# A minibinder interface on a Stappiaceae DUF6950 protein

The target is a DUF6950 family protein from Stappiaceae, and the sequence used here may represent a single domain.

Target sequence: MNLENWLRQQGAAPCVLGVSDCSLTLADWAVHCGYPDGAAHLRGTYATEAEMYKKINSYGDLVGVVEVCANHAGCAPTNQRAVGVIAVIGSPTNVRRQWGAIWNGGAWMVRLHTGFEAVAAHSLKMWKVL

The starting binder is a 71-residue helical minibinder: DFLFQYISTYALNVAFSKGDKEVARRLIRNEELLEEFWKELDKIIENEDDIEKIKEKAEKLLDEYFERVKQ

The predicted pose of the binder on its target:
Amino acid sequence: MNLENWLRQQGAAPCVLGVSDCSLTLADWAVHCGYPDGAAHLRGTYATEAEMYKKINSYGDLVGVVEVCANHAGCAPTNQRAVGVIAVIGSPTNVRRQWGAIWNGGAWMVRLHTGFEAVAAHSLKMWKVL
Amino acid sequence: DFLFQYISTYALNVAFSKGDKEVARRLIRNEELLEEFWKELDKIIENEDDIEKIKEKAEKLLDEYFERVKQ
């Protein structure tokens, strides 16, 4: 399934914290592409937003969380955007705003409750998937 | 600490759940305008202790920026 169809299908699925959510969706995409589940250690370990933020804090920030997951999966860091690249993106004026995102060829796509949407933000770190 | 992350994500989700999706897209894809919105949201978070009041003010701020995008 190509990225465009996957984003539409995944975006329509229920967002369930600790199972498949706005951050875990990055690992879901990597698994779809044939990688091991780099986020297996996180699944089922949180169910509320408070628990989720406590989990993120234990790794420092979302970049720290995704770095561990990418290392587990064998997704190499990259500094080049390409279709399917996963990233943590953030605000240039407040890095405490971080989201997981996937590059669709023209924009960083962030999983919201209503589906994936393009968000204007800067990449903080990127990993190859394809 | 993570209140900024929580409220920012809340605002994005409200934008697409309550509003006209095309208006919301014009806001969140406009780097300069979205960054201005984030700075105003940060002021709300910094000056209010009640999370439910922060959410309410964030929604009002979002409505203001939706009107700016429509112009």

The site runs from a target helix bearing Glu49, Tyr53 and Asn57, across strand residues Arg97, Trp99 and Leu112, to the stretch from Glu117 to His122. The binder's first helix lies along Tyr53, Trp99 and Leu112, its second meets Glu117 to Ala120, and its third reaches Arg97 and the preceding loop.

All structures and binding outcomes here come from computation, and none has been measured. Each candidate is compared with the parent sequence, meaning the best design so far, from which it is made.

## The first helix across target Trp99 and Leu112

The first candidate changes binder Asp1 to Asn, Leu12 to Val and Phe16 to His. In the parent sequence, Asp1 grazes target Arg96, Leu12 rests on target Trp99 and Leu112, and Phe16 covers target Leu112 and Glu117. Predicted affinity decreases sharply, and the binder cannot be placed reliably. A smaller side chain at 12 and a more polar one at 16 may cover this hydrophobic patch poorly, though the effects cannot be separated.

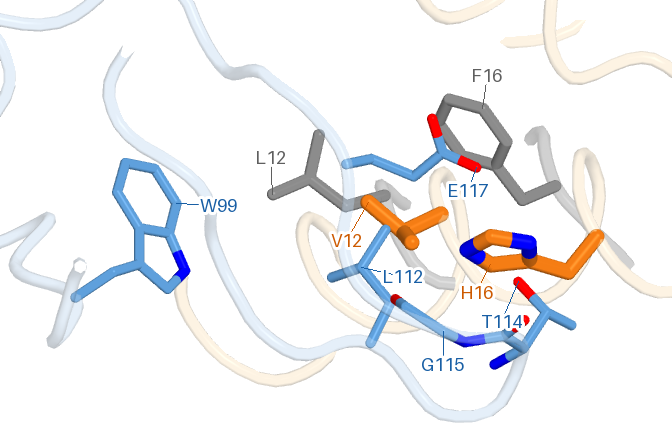
Leu12 to Val and Phe16 to His, overlaid on the parent pose near target Trp99, Leu112 and Glu117, with old side chains gray, new ones orange and target residues blue. These views use one predicted model apiece and draw its polar contacts as dashes; a bond that most other predictions lack is treated as absent in the text.

The next candidate combines Gln5 to Tyr, Trp38 to Asp and Thr9 to Tyr. Binder Gln5 lies against target Tyr53 and hydrogen bonds to the Gln98 backbone, Trp38 sits on target Arg97 and Trp99, and Thr9 hydrogen bonds to that same Trp99. The modelled interaction gets much weaker. Both tyrosines find new partners and Asp38 forms a salt bridge with target Arg97, but binder Ser8 loses its packing and Ile28 its backbone bond to target Ala120. The new contacts apparently cannot replace the original fit around Trp99.

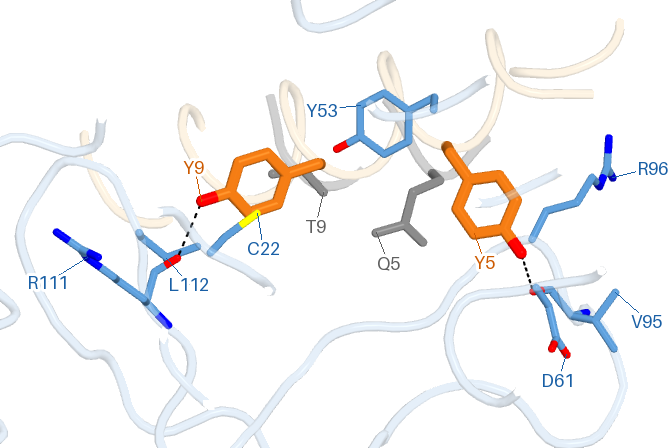
Gln5 to Tyr and Thr9 to Tyr, with target Cys22, Tyr53, Arg96 and Leu112.

## The second helix beside target Ala120

Ile28 to Val shortens a binder residue that leans on target Val119 and makes a backbone hydrogen bond with Ala120. This is predicted to strengthen binding, and Val28 enters the parent sequence. The backbone bond survives while the packing on Val119 disappears, so the contacts alone do not explain the gain.

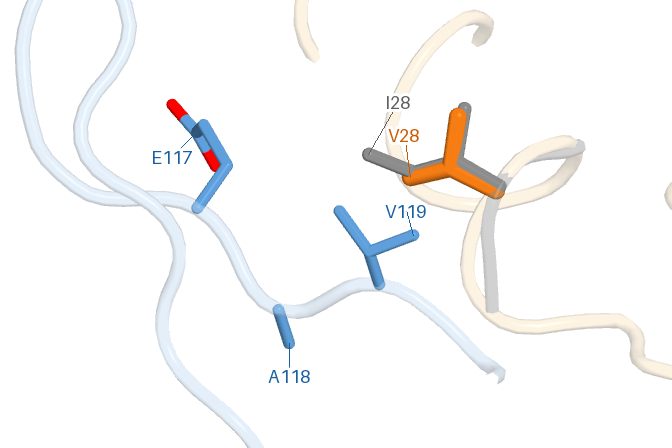
Ile28 to Val, beside target Glu117, Ala118 and Val119.

## Polar contacts around the hydrophobic patch

Gln5 to Tyr now comes with Tyr6 to Ile and Asp42 to Trp. Binder Gln5 bonds to the target Gln98 backbone, Tyr6 bonds to target Glu49 and lies on Tyr53, and Asp42 pairs with target Arg97. Predicted binding weakens greatly, with no dependable pose. Replacing these polar partners together probably removes interactions that orient the binder.

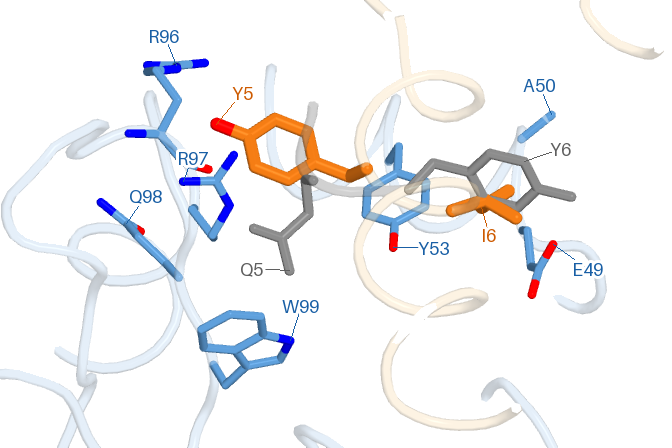
Gln5 to Tyr and Tyr6 to Ile, overlaid on the parent pose near target Glu49, Tyr53 and Gln98.

Another candidate changes Asp1 to Leu, Arg25 to Lys and Leu34 to Tyr. Binder Asp1 and Arg25 form salt bridges with target Arg96 and Glu117 respectively, while Leu34 skims target Val119 and Ala120. There is a large decrease in predicted affinity. Both bridges go, although binder Lys21 picks up Glu117. Tyr34 bonds to the Ala120 backbone and binder Val28 loses its own bond there, which suggests that the tyrosine may disturb the backbone pairing.

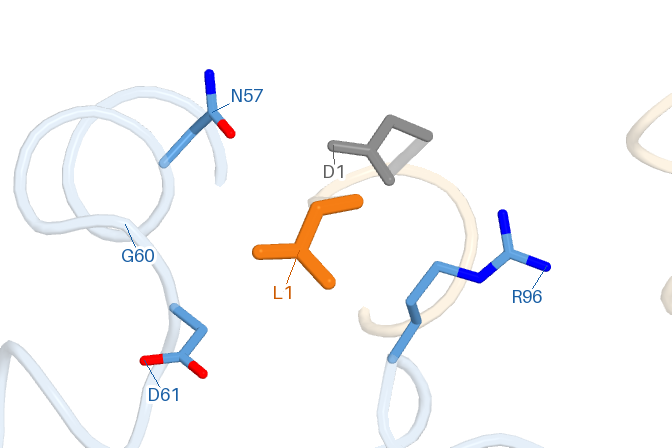
Asp1 to Leu, with target Asn57, Gly60, Asp61 and Arg96.

## The target loop from Ser91 to Arg96

Glu35 to Met replaces a third-helix residue that hydrogen bonds to target Thr93. Predicted affinity is essentially unchanged, and the parent sequence keeps Glu35. Methionine makes no lasting contact with the target, so the Thr93 bond seems dispensable, as polar contacts competing with water often are.

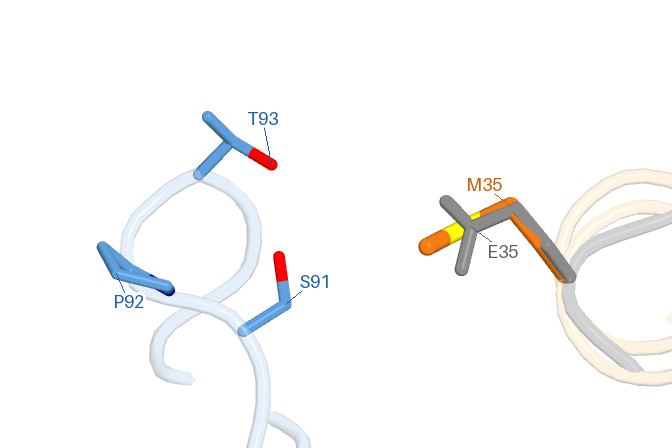
Glu35 to Met, beside target Ser91, Pro92 and Thr93.

Phe4 to Tyr adds a hydroxyl to a first-helix ring that only brushes target Asn94. The modelled interaction stays about as strong, and the change is not kept. Tyr4 settles against target Arg96, and binder Phe2 against target Ile56 and Asn57, but this extra peripheral packing appears to add little.

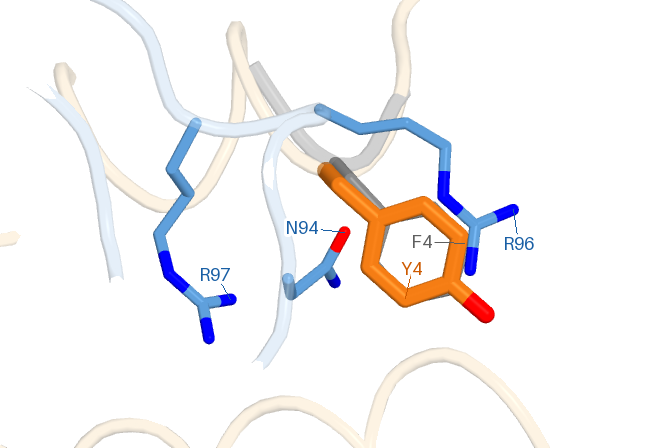
Phe4 to Tyr, near target Asn94, Arg96 and Arg97.

## The first helix from target Glu49 to His113

Asp1 to Glu, Thr9 to Val and Asn13 to Gln are tried together. Binder Asp1 pairs with target Arg96, Thr9 bonds to target Trp99, and Asn13 bonds to the target His113 backbone. The set is predicted to weaken binding substantially. Gln13 preserves the asparagine's contacts, but Glu1 loses the salt bridge and Val9 the hydrogen bond. Valine has threonine's shape without its hydroxyl, making that loss a plausible contributor.

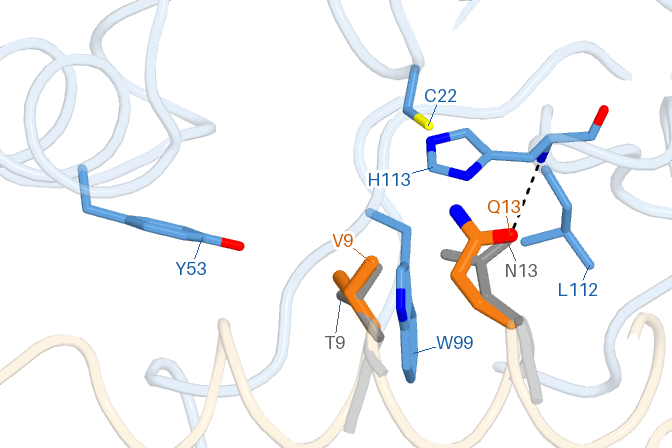
Asn13 to Gln and Thr9 to Val, with target Tyr53, Trp99, Leu112 and His113.

The following candidate carries Asp1 to Asn, Tyr6 to Glu and Phe16 to Val. On the target, Asp1 meets Arg96, Tyr6 meets Glu49 and Tyr53, and Phe16 meets Leu112 and Glu117. The modelled interaction gets weaker. Glu6 places a negative charge beside Glu49, Asn1 gives up the salt bridge, and Val16 touches Leu112 and Thr114. Charge repulsion is a likely part of the cost.

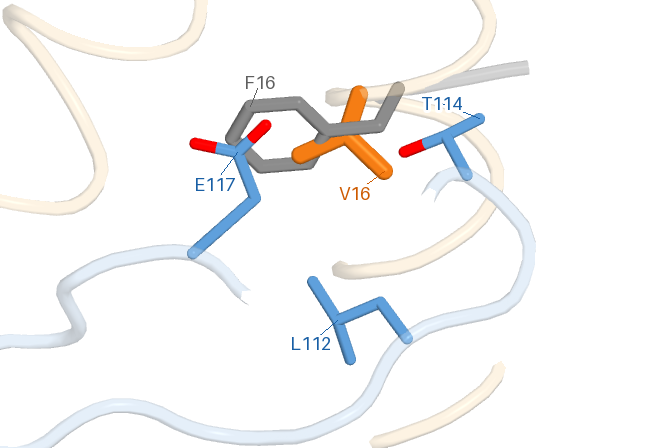
Phe16 to Val, with target Leu112, Thr114 and Glu117.

Phe4 to Tyr returns alongside Tyr6 to Met and Leu34 to Asn. Binder Phe4 and Leu34 make only glancing contacts, whereas Tyr6 hydrogen bonds to target Glu49. Predicted affinity decreases. Met6 lies against target Glu49, Met52 and Tyr53 without that bond, and the binder shifts, losing its bonds from Gln5 to target Gln98 and from Ser8 to target Arg97. Since Tyr4 alone is neutral, suspicion falls on the other changes.

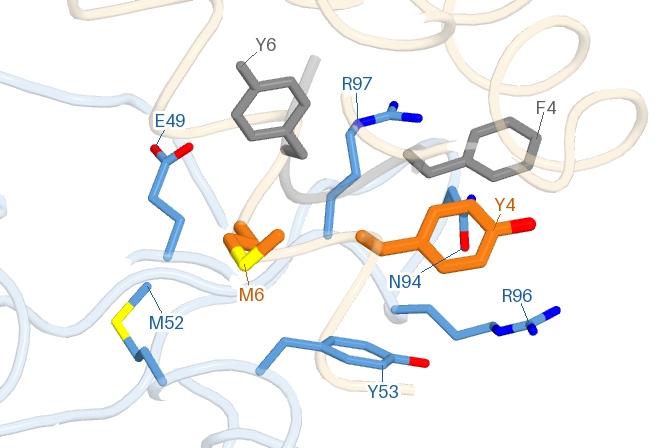
Tyr6 to Met and Phe4 to Tyr, with target Glu49, Met52, Tyr53 and Arg96.

Next come Phe4 to His, Tyr6 to Arg and Asn30 to Ser. Binder Phe4 brushes target Asn94, Tyr6 engages target Glu49 and Tyr53, and the loop residue Asn30 has no regular partner. The modelled interaction gets stronger, and all three changes join the parent sequence. Arg6 forms a salt bridge with Glu49 while still lying on Tyr53, and His4 and Ser30 touch the target only lightly. Charge complementarity is the likeliest explanation and agrees with the Glu6 result, although Arg6 is not tested alone.

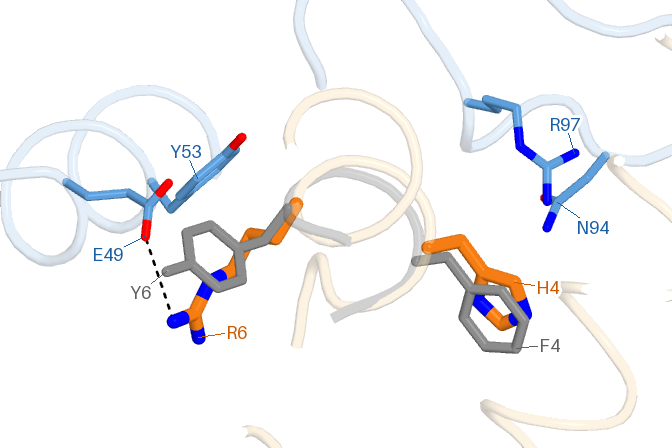
Tyr6 to Arg and Phe4 to His, with target Glu49, Tyr53, Asn94 and Arg97.

## The flanks at target Tyr53 and Ala120

One candidate changes Gln5 to Ile, Phe16 to His and Val28 to Ile. Binder Gln5 contacts target Tyr53 and the Gln98 backbone, Phe16 covers target Leu112 and Glu117, and Val28 pairs with the target Ala120 backbone. Predicted affinity decreases steeply, and no trustworthy placement emerges. Each change could contribute: Ile5 has no side-chain amide for hydrogen bonding, His16 is less hydrophobic, and Ile28 reverses an earlier gain.

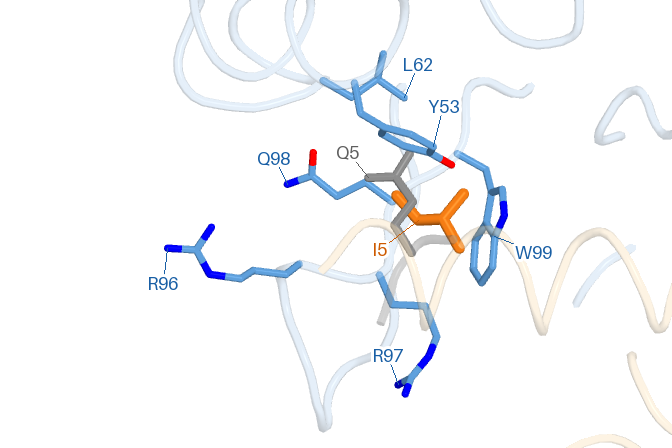
Gln5 to Ile, overlaid on the parent pose near target Tyr53, Arg96, Gln98 and Trp99.

Another combines Phe2 to His, Ser17 to Glu and Val28 to Leu. Binder Phe2 rests on target Tyr53, Ile56 and Asn57, Ser17 just reaches target Thr114, and Val28 holds the Ala120 backbone bond. Predicted affinity increases, and this becomes the parent sequence. His2 stays on Tyr53 and hydrogen bonds to Asn57, Glu17 bonds to target His113, and Leu28 retains the backbone pairing. Binder Gln5 and Trp38 gain backbone bonds to target Arg96 and Arg97, while Glu35 leaves the target loop. The added hydrogen bonds may account for the improvement, but no single change can claim it.

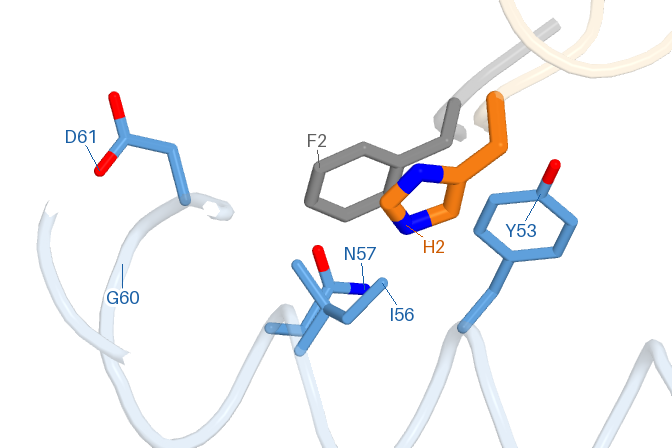
Phe2 to His, beside target Tyr53, Ile56 and Asn57.

## The central patch and its polar rim

Leu12 to Phe enlarges the binder side chain seated on target Trp99 and Leu112. This alone is predicted to weaken binding severely. The ring keeps both partners and also reaches target Val119, but the binder moves. Its Ser8 comes off target Arg97, and its Gln5 backbone bond and Glu46 salt bridge to target Arg96 break. Phenylalanine is probably too bulky for this seat.

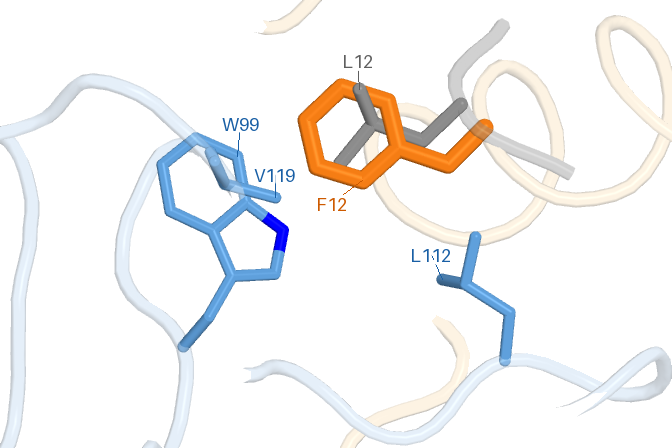
Leu12 to Phe, with target Trp99, Leu112 and Val119.

A further candidate changes Asn13 to Ala, Glu17 to Gln and Arg29 to Thr. Binder Asn13 and Glu17 both hydrogen bond to target His113, and Arg29 lies on target Ala118. The modelled interaction weakens. Thr29 still meets Ala118, but neither Ala13 nor Gln17 holds a contact, and some bonds to target Arg96 and Arg97 also lapse. Releasing His113 is a reasonable explanation.

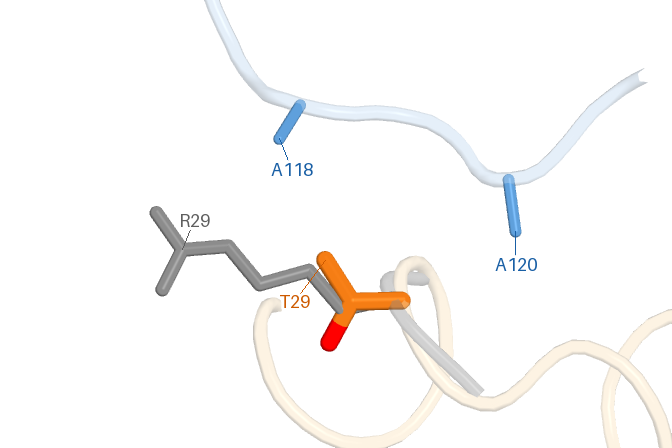
Arg29 to Thr, near target Ala118 and Ala120.

Arg6 to His, Glu17 to Val and Arg25 to His replace the binder's charged partners for target Glu49, His113 and Glu117 respectively. Predicted affinity decreases. The histidines make hydrogen bonds in place of salt bridges, and Val17 merely grazes target Thr114. Histidine is mostly uncharged at neutral pH, so it probably suits these acids less well, even with binder Lys21 now pairing with Glu117.

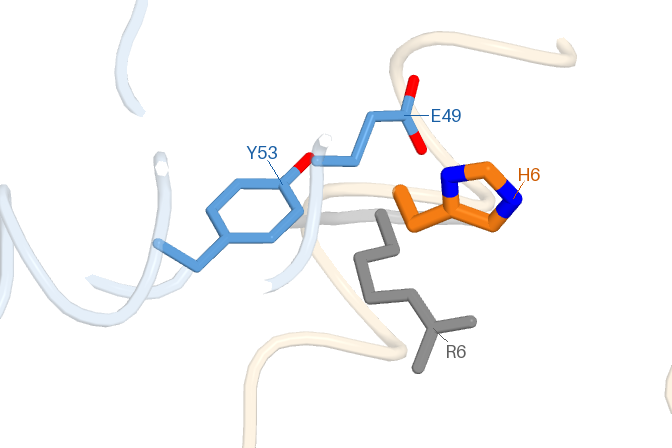
Arg6 to His, with target Glu49 and Tyr53.

## The whole interface

The best design carries Phe2 to His, Phe4 to His, Tyr6 to Arg, Ser17 to Glu, Ile28 to Leu (by way of Val) and Asn30 to Ser. Its predicted binding is much stronger than that of the starting binder, and its interface is modelled with confidence.

Final sequence: DHLHQRISTYALNVAFEKGDKEVARRLLRSEELLEEFWKELDKIIENEDDIEKIKEKAEKLLDEYFERVKQ

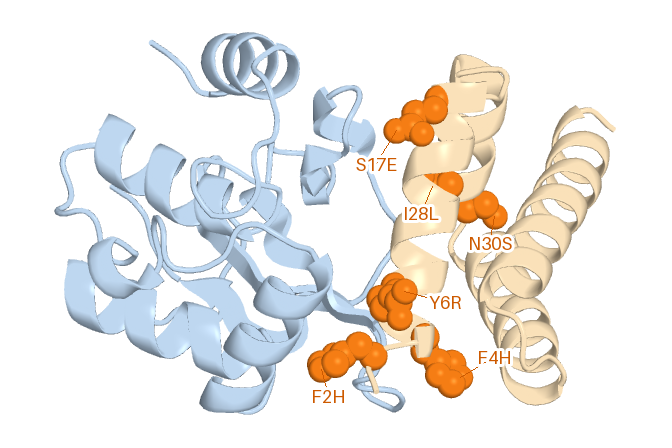
The final complex, with the target pale blue, the binder pale orange and side chains that differ from the start as orange spheres.

The predictions favor a closely fitted hydrophobic center, with binder Leu12, Phe16 and Trp38 covering target Trp99 and Leu112. Around it they favor hydrogen-bonding side chains: binder Gln5 to the target Gln98 backbone, Thr9 to Trp99, Asn13 and Glu17 to His113, and His2 to Asn57. Binder position 28 pairs with target Ala120 through its backbone, and both valine and leucine appear there in improved designs.

At the rim, the predictions favor opposite charges, with binder Arg6 and Arg25 facing target Glu49 and Glu117, and binder Asp42 and Glu46 facing target Arg97 and Arg96. Binder positions 4 and 35 tolerate the substitutions tried alone.

The clearest thing to avoid is a bulky ring at binder position 12. Grouped changes give less direct warnings against an acid at 6, a smaller or more polar residue at 16, and replacing Gln5 or Thr9. Across this site, the predictions favor preserving the pose and its backbone hydrogen bonds over adding contacts that displace them.